The binder covered a mostly helical face of a hemerythrin domain-containing protein from Alphaproteobacteria, where exposed hydrophobic side chains lay among charged ones, with a loop along one edge.

Target sequence: MFPALPWRPPPRRLSNKILKRPAKGPAQVRNTGGPPMRPAIARRPRLEAMPASLLAKPLDYVFADHFRQRTLCNLLEELADAAALDEALAREVVAFLAGDMALHVIDEEEDLFPLLRRRCPPEDEIGAVLGALAREHEADERMARDIVEGLEACATAGSAPRADPDLRARLTEFARRQRRHLAVENSIVLPIARQRLTELDLANLTKRMTERRA

Starting sequence of the 69-residue minibinder: MTEEQRFMRRMARRLLDMLRREIAQGTLPASEARAQLEANRPFREVYQREWGMADLLEEFEALYAEVAR

Structure prediction before any mutation:
Amino acid sequence: MFPALPWRPPPRRLSNKILKRPAKGPAQVRNTGGPPMRPAIARRPRLEAMPASLLAKPLDYVFADHFRQRTLCNLLEELADAAALDEALAREVVAFLAGDMALHVIDEEEDLFPLLRRRCPPEDEIGAVLGALAREHEADERMARDIVEGLEACATAGSAPRADPDLRARLTEFARRQRRHLAVENSIVLPIARQRLTELDLANLTKRMTERRA
Amino acid sequence: MTEEQRFMRRMARRLLDMLRREIAQGTLPASEARAQLEANRPFREVYQREWGMADLLEEFEALYAEVAR
């Protein structure tokens, strides 16, 4: 049986650095270090949380998550071009890469893709598509780790990603790769899954995805 | 409208707005914009029946026609 979420997201120590603001003495981590003209108004998340109830329709859940990943692509480009590091945005992006995106890849690699290989006849030729997507997942995981480490270095140095050509290139390249990756999953993989997976397959997907997020 | 329907509508609206902006600004190549719009077309039944988003589907199709010439 497959375990719940294995802990393979980007290193937790880097996430702690990004998510932790420099302390100014008080133990609070509120965003009140300087007196902004409009303090306290919590920033709306750019990567909105998924409703848990959507897990009852697991292919719709995966499709909905692709919208969030498409938004991520634009946020990576915003980070790449900004004159200063937007620390709140960087924290949100790091958390998404380390959490929700990692879960999404695991859902696909451990459950959805194996089901498709089992259910699809040879004329679907799904094996080559899934193989290419899996190789992209592996490469993108490495690139995501490099992005997280680069953003952490910017936060530590007080510098912007725009001033780091390698990080800027990684942010841009990841966004480009993800846009194409998502297009393939939406146009080929999910329609075939909707056609080929049985009601029992979908129930098993819901169960495993729910357990993974428990 | 359910929470799921509201969520899906917000996500679809956000994608439309991003694509329109990116196309107008020239920051997304036309071939890539077409690919992303095409990727949403297999889901038209879901948009119309399950999520109550026929209006948004029409907007996606109109945008596709603009970029496809």
């Amino acid at each position: 049986m497959f375990p719940a979420l294995p802990w393979r997201p980007p290193p937790r120590r880097l996430s702690n650095k990004i998510l932790k603001r420099p302390a100014k003495g008080p133990a609070q981590v509120r965003n009140t270090g300087g007196p902004p003209m409009r303090p306290a108004i919590a920033r709306r998340p750019r990567l909105e949380a998924m409703p848990a109830s959507l897990l009852a329709k697991p292919l719709d859940y995966v499709f909905a998550d692709h919208f969030r990943q498409r938004t991520l692509c634009n946020l990576l480009e915003e980070l790449a071009d900004a004159a200063a590091l937007d620390e709140a945005l960087a924290r949100e992006v790091v958390a998404f890469l380390a959490g929700d995106m990692a879960l999404h890849v695991i859902d696909e690699e451990e459950d959805l893709f194996p089901l498709l290989r089992r259910r699809c006849p040879p004329e679907d030729e799904i094996g080559a598509v899934l193989g290419a997507l899996a190789r992209e997942h592996e490469a993108d995981e490495r690139m995501a780790r490099d992005i997280v480490e680069g953003l952490e270095a910017c936060a530590t140095a007080g510098s912007a990603p725009r001033a780091d050509p390698d990080l800027r290139a990684r942010l841009t390249e990841f966004a480009r790769r993800q846009r194409r990756h998502l297009a393939v999953e939406n146009s080929i993989v999910l329609p075939i899954a909707r056609q080929r997976l049985t009601e029992l397959d979908l129930a098993n997907l819901t169960k495993r995805m729910t357990e993974r997020r428990a | 409208m359910t929470e799921e329907q509201r969520f899906m509508r917000r996500m679809a609206r956000r994608l439309l707005d991003m694509l329109r902006r990116e196309i107008a600004q020239g920051t997304l190549p036309a071939s890539e914009a077409r690919a992303q719009l095409e990727a949403n077309r297999p889901f038209r039944e879901v948009y119309q029946r399950e999520w109550g988003m026929a209006d948004l589907l029409e907007e996606f199709e109109a945008l596709y026609a603009e970029v496809a010439r």

The binder's first helix lay across target Phe67, running from the loop around Glu48 to Arg70 and Asn74. Its second helix and the following loop faced the target stretch from Arg179 to Pro191. The structures were computed, and the effects on binding, however reasonable they look, are predictions and were never measured. Each mutant was made from, and compared with, the best design up to that point, called the parent.

The R14F, E32L mutant ranked far worse in silico. Binder Arg14, in the first helix, had formed a salt bridge with target Glu48 and a hydrogen bond to the Arg46 backbone, neither of which a phenyl ring can supply. Glu32, in the second helix, had only grazed the target. Losing the arginine seemed the likelier cause, but the changes came together and the mutant could not be placed reliably.

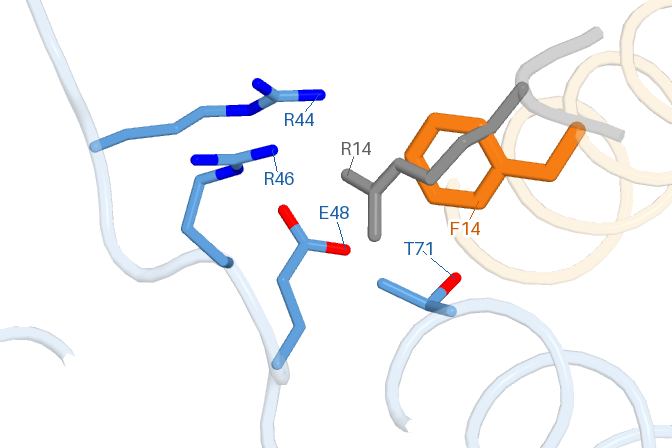
R14F near target Arg44, Arg46, Glu48 and Thr71, with the old side chain gray, the new one orange and target residues blue. Only one of the repeated predictions is pictured each time, with dashes for its possible hydrogen bonds; only those that persist from model to model count as bonds in the text.

With Q36A and W51P, predicted binding was weaker. Binder Gln36, in the second helix, had hydrogen-bonded to target Arg70, while the loop residue Trp51 had rested against target Leu54 and Asp60. Alanine has no polar side chain, and proline offers far less surface than tryptophan. The modelled complex was too uncertain to show which loss mattered.

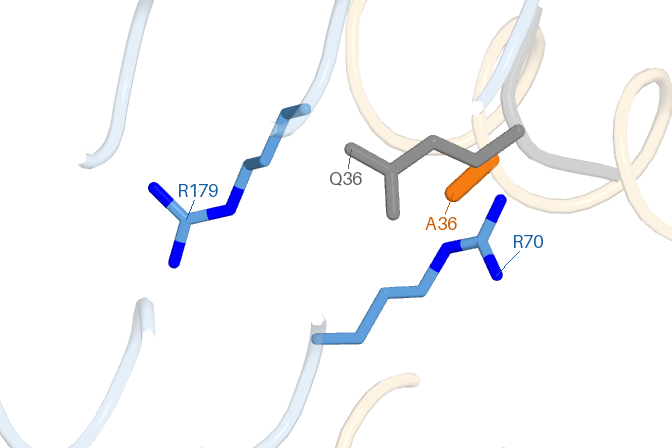
Q36A beside target Arg70 and Arg179.

M11Q with P42A was predicted to bind much more tightly. Binder Met11 had lain against target Glu48 and Phe67; glutamine kept the ring contact and added a hydrogen bond to Glu48, a plausible fit for this half-polar site. In the binder loop, Ala42 only brushed target Asn186 and Pro191, whereas proline had sat against Pro191. The changes could not be credited separately, and both passed into the new parent.

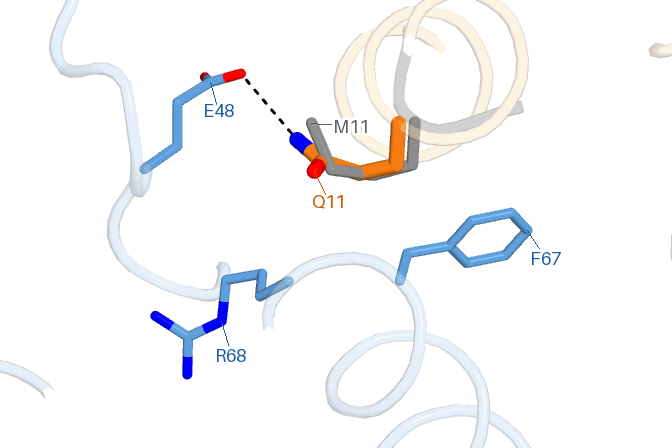
M11Q among target Glu48, Phe67 and Arg68.

The pair R10V and A39V was predicted to be strongly deleterious. Valine at binder position 10 gave up the salt bridge to target Glu48, and Gln11 lost its hydrogen bond to that residue, although binder Arg6 gained a bridge to it. In the second helix, Val39 added target Phe63 to alanine's contacts with Asn186 and Ser187. Disturbed bonding around Glu48 or crowding at position 39 could have been responsible.

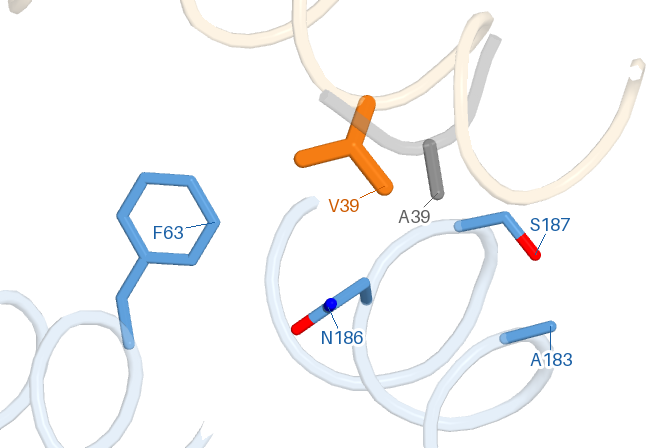
A39V with target Phe63, Ala183, Asn186 and Ser187.

Q36S underperformed in silico. Binder Gln36 had reached target Arg70 with a hydrogen bond, and the shorter serine found no steady partner. Losing that bond probably explained the result in this parent.

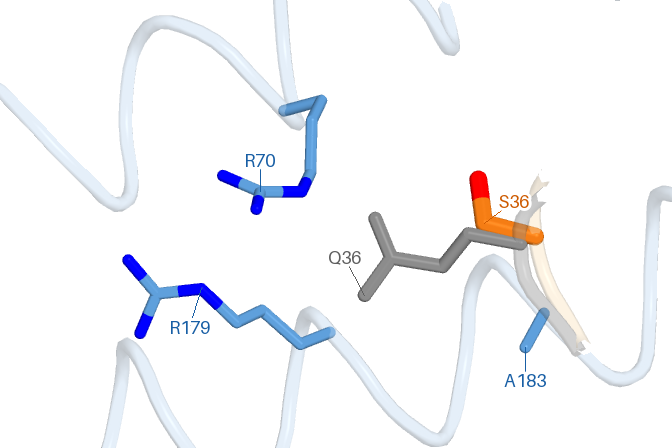
Q36S near target Arg70, Arg179 and Ala183.

Predicted binding was much weaker for M8F with R10K. Binder Met8 had touched target Ala64 and Phe67, and phenylalanine spread to Leu54, Asp60 and Phe63 as well. Lys10 preserved the salt bridge to target Glu48. The contacts offered no clear explanation, though a rigid ring may have fitted less comfortably than flexible methionine.

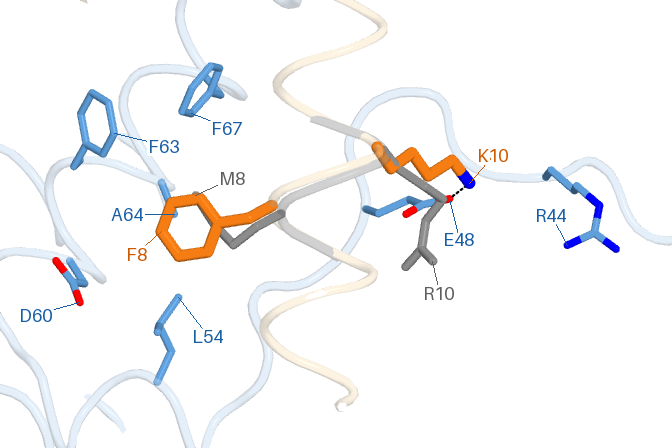
M8F and R10K among target Arg44, Glu48, Leu54, Asp60, Phe63, Ala64 and Phe67.

The single change Q11I ranked far worse in the predictions and left no dependable model of the complex. Isoleucine could not replace the hydrogen bond from binder Gln11 to target Glu48, and its branched shape may have sat poorly against Phe67. This supported a preference for a polar tip at position 11.

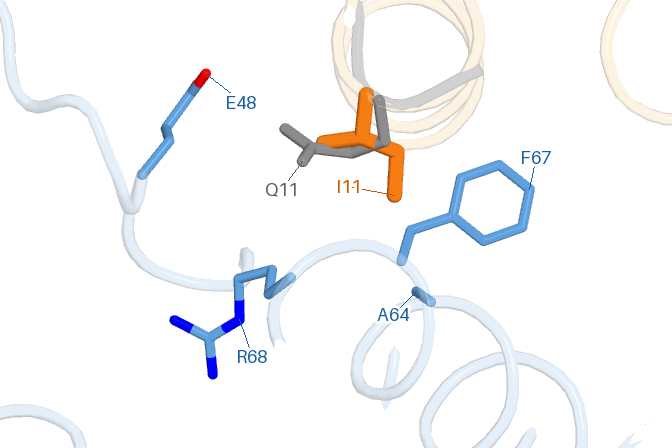
Q11I with target Glu48, Ala64, Phe67 and Arg68.

E22R together with A30L outperformed the parent in silico. Binder Glu22, toward the end of the first helix, had bridged to target Arg70 and Arg179. Arginine instead paired with target Glu77, touched Glu78 and kept a hydrogen bond to Asn74, despite lying near the like charge of Arg179. Elsewhere, binder Arg14 gained a hydrogen bond to the target Pro45 backbone, and Gln36 lost its bond to Arg70. Position 30, in the second helix, made no lasting target contact with either residue, so the charge reversal was the more apparent explanation, though it was not isolated. Both changes were carried forward.

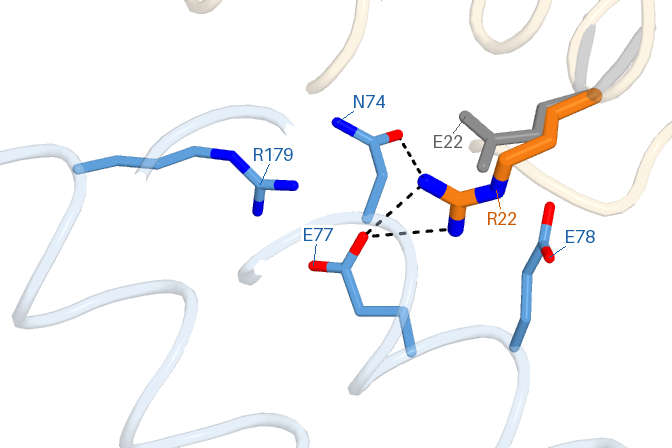
E22R near target Asn74, Glu77, Glu78 and Arg179, with the old binder laid onto the new pose.

E4A was predicted to be neutral. Near the start of the first helix, binder Glu4 had hydrogen-bonded to target Ser53 and leaned on Leu54, while alanine retained only a faint touch of Leu54. These peripheral contacts apparently contributed little, and the parent was kept.

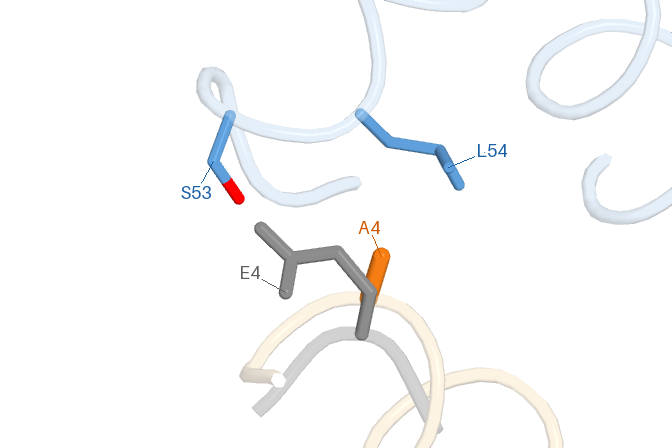
E4A beside target Ser53 and Leu54.

Combining E4A with L15N gave a mutant predicted to bind much more weakly. Binder Leu15, midway along the first helix, had lain against target Phe67 and Arg70; asparagine kept only Phe67, and binder Arg22 lost its hydrogen bond to target Asn74. Ala4 again made little contact. Since E4A alone had made no real difference, suspicion fell on the polar replacement for leucine.

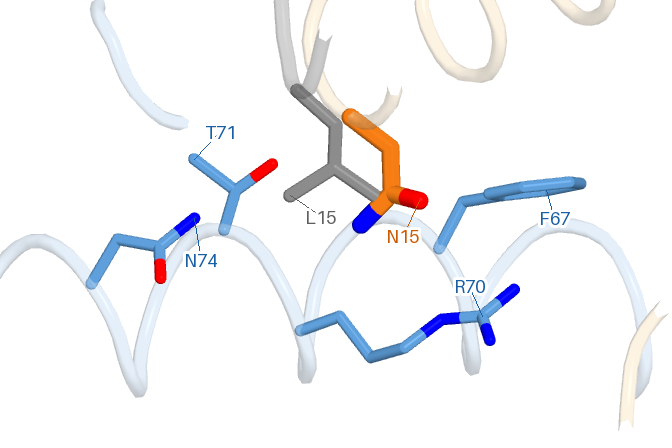
L15N, in the double mutant, with target Phe67, Arg70, Thr71 and Asn74.

L15N on its own was predicted to be strongly deleterious. Here binder Asn15 touched both target Phe67 and Arg70 and even hydrogen-bonded to Thr71, while binder Met18 lost contact with target Leu75. The new bond evidently did not repay the loss of a hydrophobic side chain, perhaps because burying an amide costs its bonds to water.

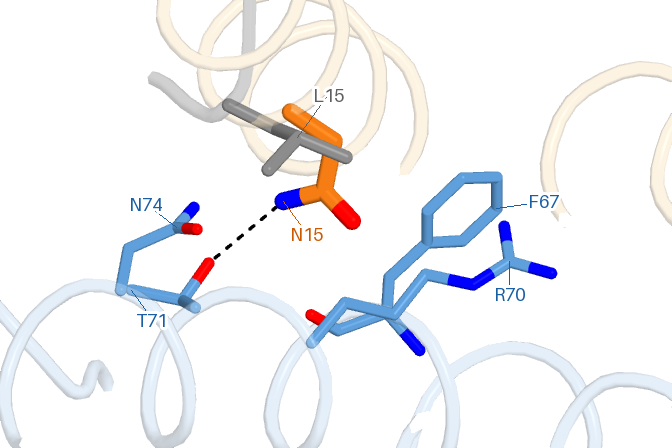
L15N alone, with target Phe67, Arg70, Thr71 and Asn74.

The mutant carrying E32L and F43W ranked worse in silico. Binder Glu32 had by now formed a salt bridge with target Arg179, and leucine made no steady contact. In the binder loop, Trp43 kept phenylalanine's contacts with target Phe63, Asn186, Leu190 and Pro191, reached Arg194 and hydrogen-bonded to the Asn186 backbone. Either the lost bridge outweighed these additions or the larger ring fitted less well.

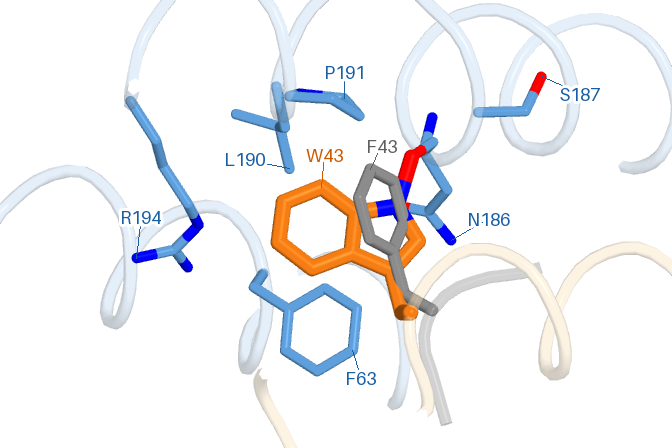
F43W among target Phe63, Asn186, Ser187, Leu190, Pro191 and Arg194.

For F7M with E50H, predicted binding was far weaker. Binder Phe7 had lain along the target loop from Glu48 to Pro51, and binder Glu50, in the third helix, had paired with target Lys57 while sitting near Asp60. The mutant lacked both the flat ring and the negative charge, and no trustworthy placement emerged to tell their effects apart.

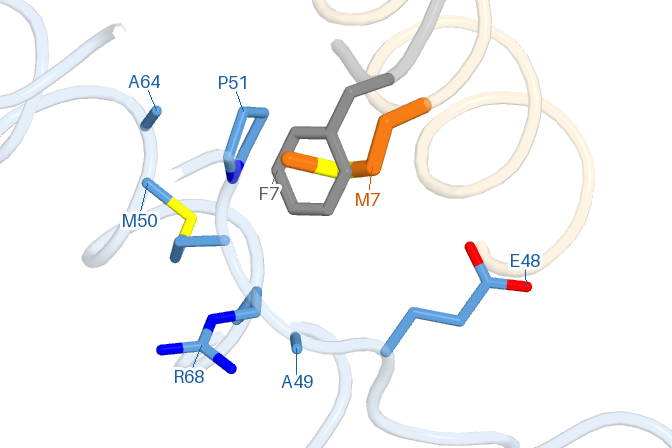
F7M near target Glu48, Ala49, Met50, Pro51, Ala64 and Arg68.

Q36S, made this time in the parent containing Arg22 and Leu30, was predicted to bind more tightly. Binder Gln36 had by then left target Arg70 for Asn74 and Arg179. With serine, a backbone hydrogen bond to Arg70 formed, and binder Glu32 settled against target Arg176 and Arg179. The smaller residue may have let the second helix sit closer. A change that had been unfavorable when it cost a bond to Arg70 now gained one, and this mutant became the parent.

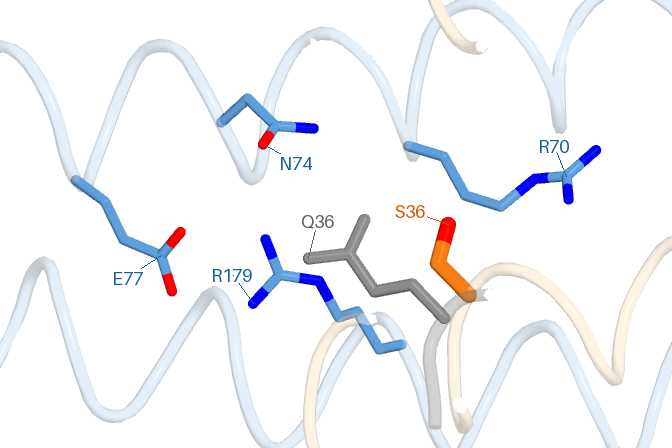
Q36S with target Arg70, Asn74, Glu77 and Arg179.

A12V with R22K underperformed badly in silico. Binder Val12 touched target Phe67 as alanine had, but binder Phe7 lost target Glu48 and Ala49, hinting that the added bulk shifted the first helix. Lys22 kept the salt bridge to target Glu77 without arginine's hydrogen bond to Asn74. Either change could have contributed.

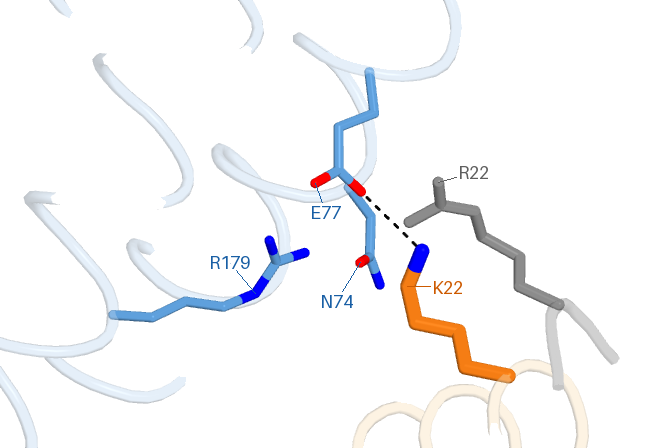
R22K beside target Asn74, Glu77 and Arg179.

The L15W mutant was predicted to bind far more weakly. Tryptophan met target Phe67 and Arg70 just as leucine had, but neighboring binder Arg14 lost its contacts with target Pro45, Arg46 and Thr71. The large ring probably displaced the helix. Together with the asparagine result, this suggested that both size and hydrophobicity mattered here.

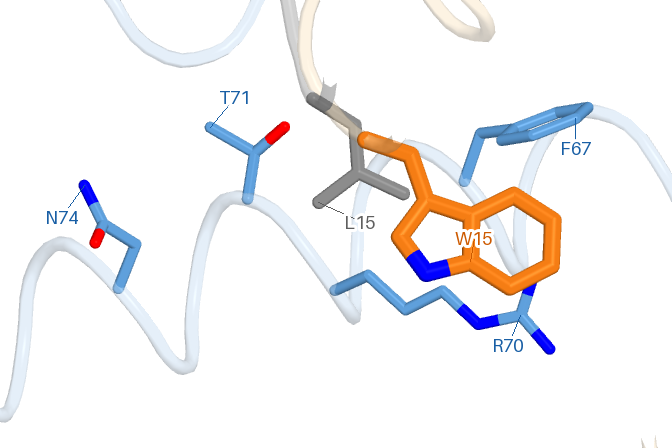
L15W with target Phe67, Arg70, Thr71 and Asn74.

L15N paired with R22E ranked much worse in the predictions. Binder Asn15 hydrogen-bonded to the target Phe67 backbone, and Glu22 regained its bridges to target Arg70 and Arg179 at the price of lying near Glu77. Binder Arg14 lost its bond to target Pro45. L15N had already been damaging alone, so the role of R22E remained unclear.

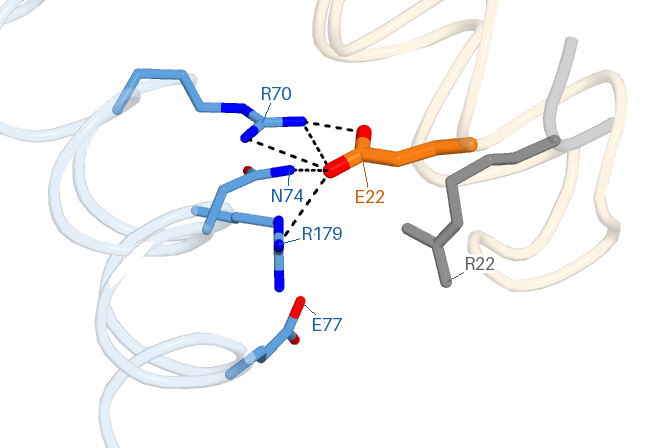
R22E, in the mutant with L15N, near target Arg70, Asn74, Glu77 and Arg179.

R22E with A68S was predicted to be highly deleterious. Binder position 68, in the fourth helix, stayed clear of the target with either residue. Glu22 again exchanged the bridge to target Glu77 for bridges to Arg70 and Arg179, while binder Phe7, Arg10 and Arg14 each lost contact with part of the target loop. This pointed to arginine at position 22 supporting the seating of the whole helix, although an indirect effect of Ser68 was not excluded.

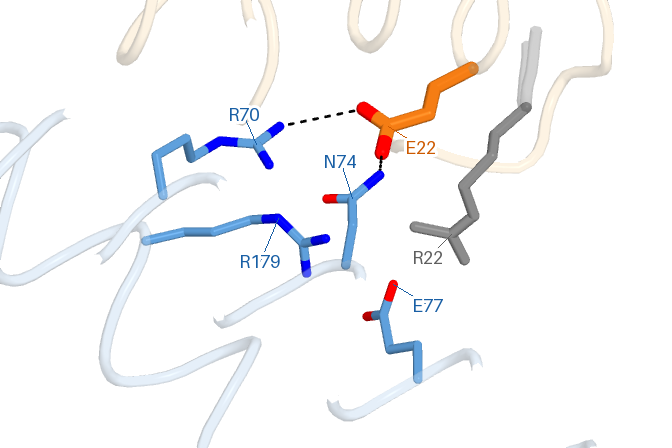
R22E, in the mutant with A68S, near target Arg70, Asn74, Glu77 and Arg179.

The best design overall carried M11Q, E22R, A30L, Q36S and P42A. It ranked far better than the start in silico, and its interface was modelled with confidence.

Final sequence: MTEEQRFMRRQARRLLDMLRRRIAQGTLPLSEARASLEANRAFREVYQREWGMADLLEEFEALYAEVAR

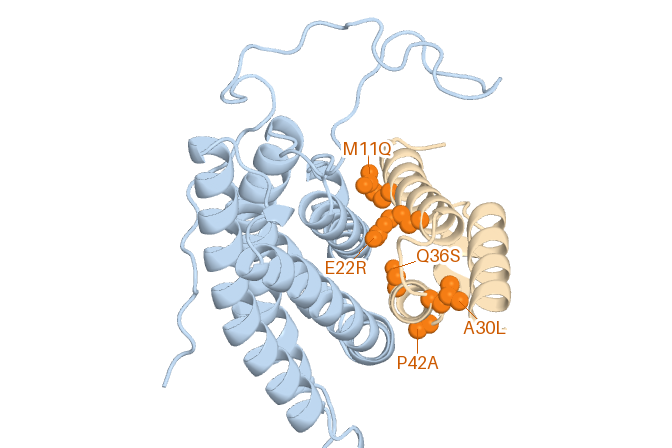
The whole final complex, with the target pale blue, the binder pale orange and side chains that differ from the start as orange spheres.

The predictions favored a binder whose first helix covered target Phe67 with modestly sized side chains: Leu15 most clearly, alongside Met8 and Ala12. Toward the target loop they favored Gln11 bonding to Glu48, with Phe7, Arg10 and Arg14 retained, although those residues were only changed in pairs. At the other end, they favored Arg22 engaging target Asn74 and Glu77 and, in that setting, a small serine at position 36 beside target Arg70. Binder Glu32 facing target Arg179 and Arg180, Ala39 against Asn186, and Phe43 and Trp51 on the hydrophobic patches around Phe63 and Leu54 completed the interface, again on evidence from paired changes. Binder Glu4 appeared dispensable. The predictions argued against asparagine or tryptophan at position 15, isoleucine at 11 and, less directly, glutamate or lysine at 22. Mutants that added bulk at the interface repeatedly ranked worse, even when they made new contacts.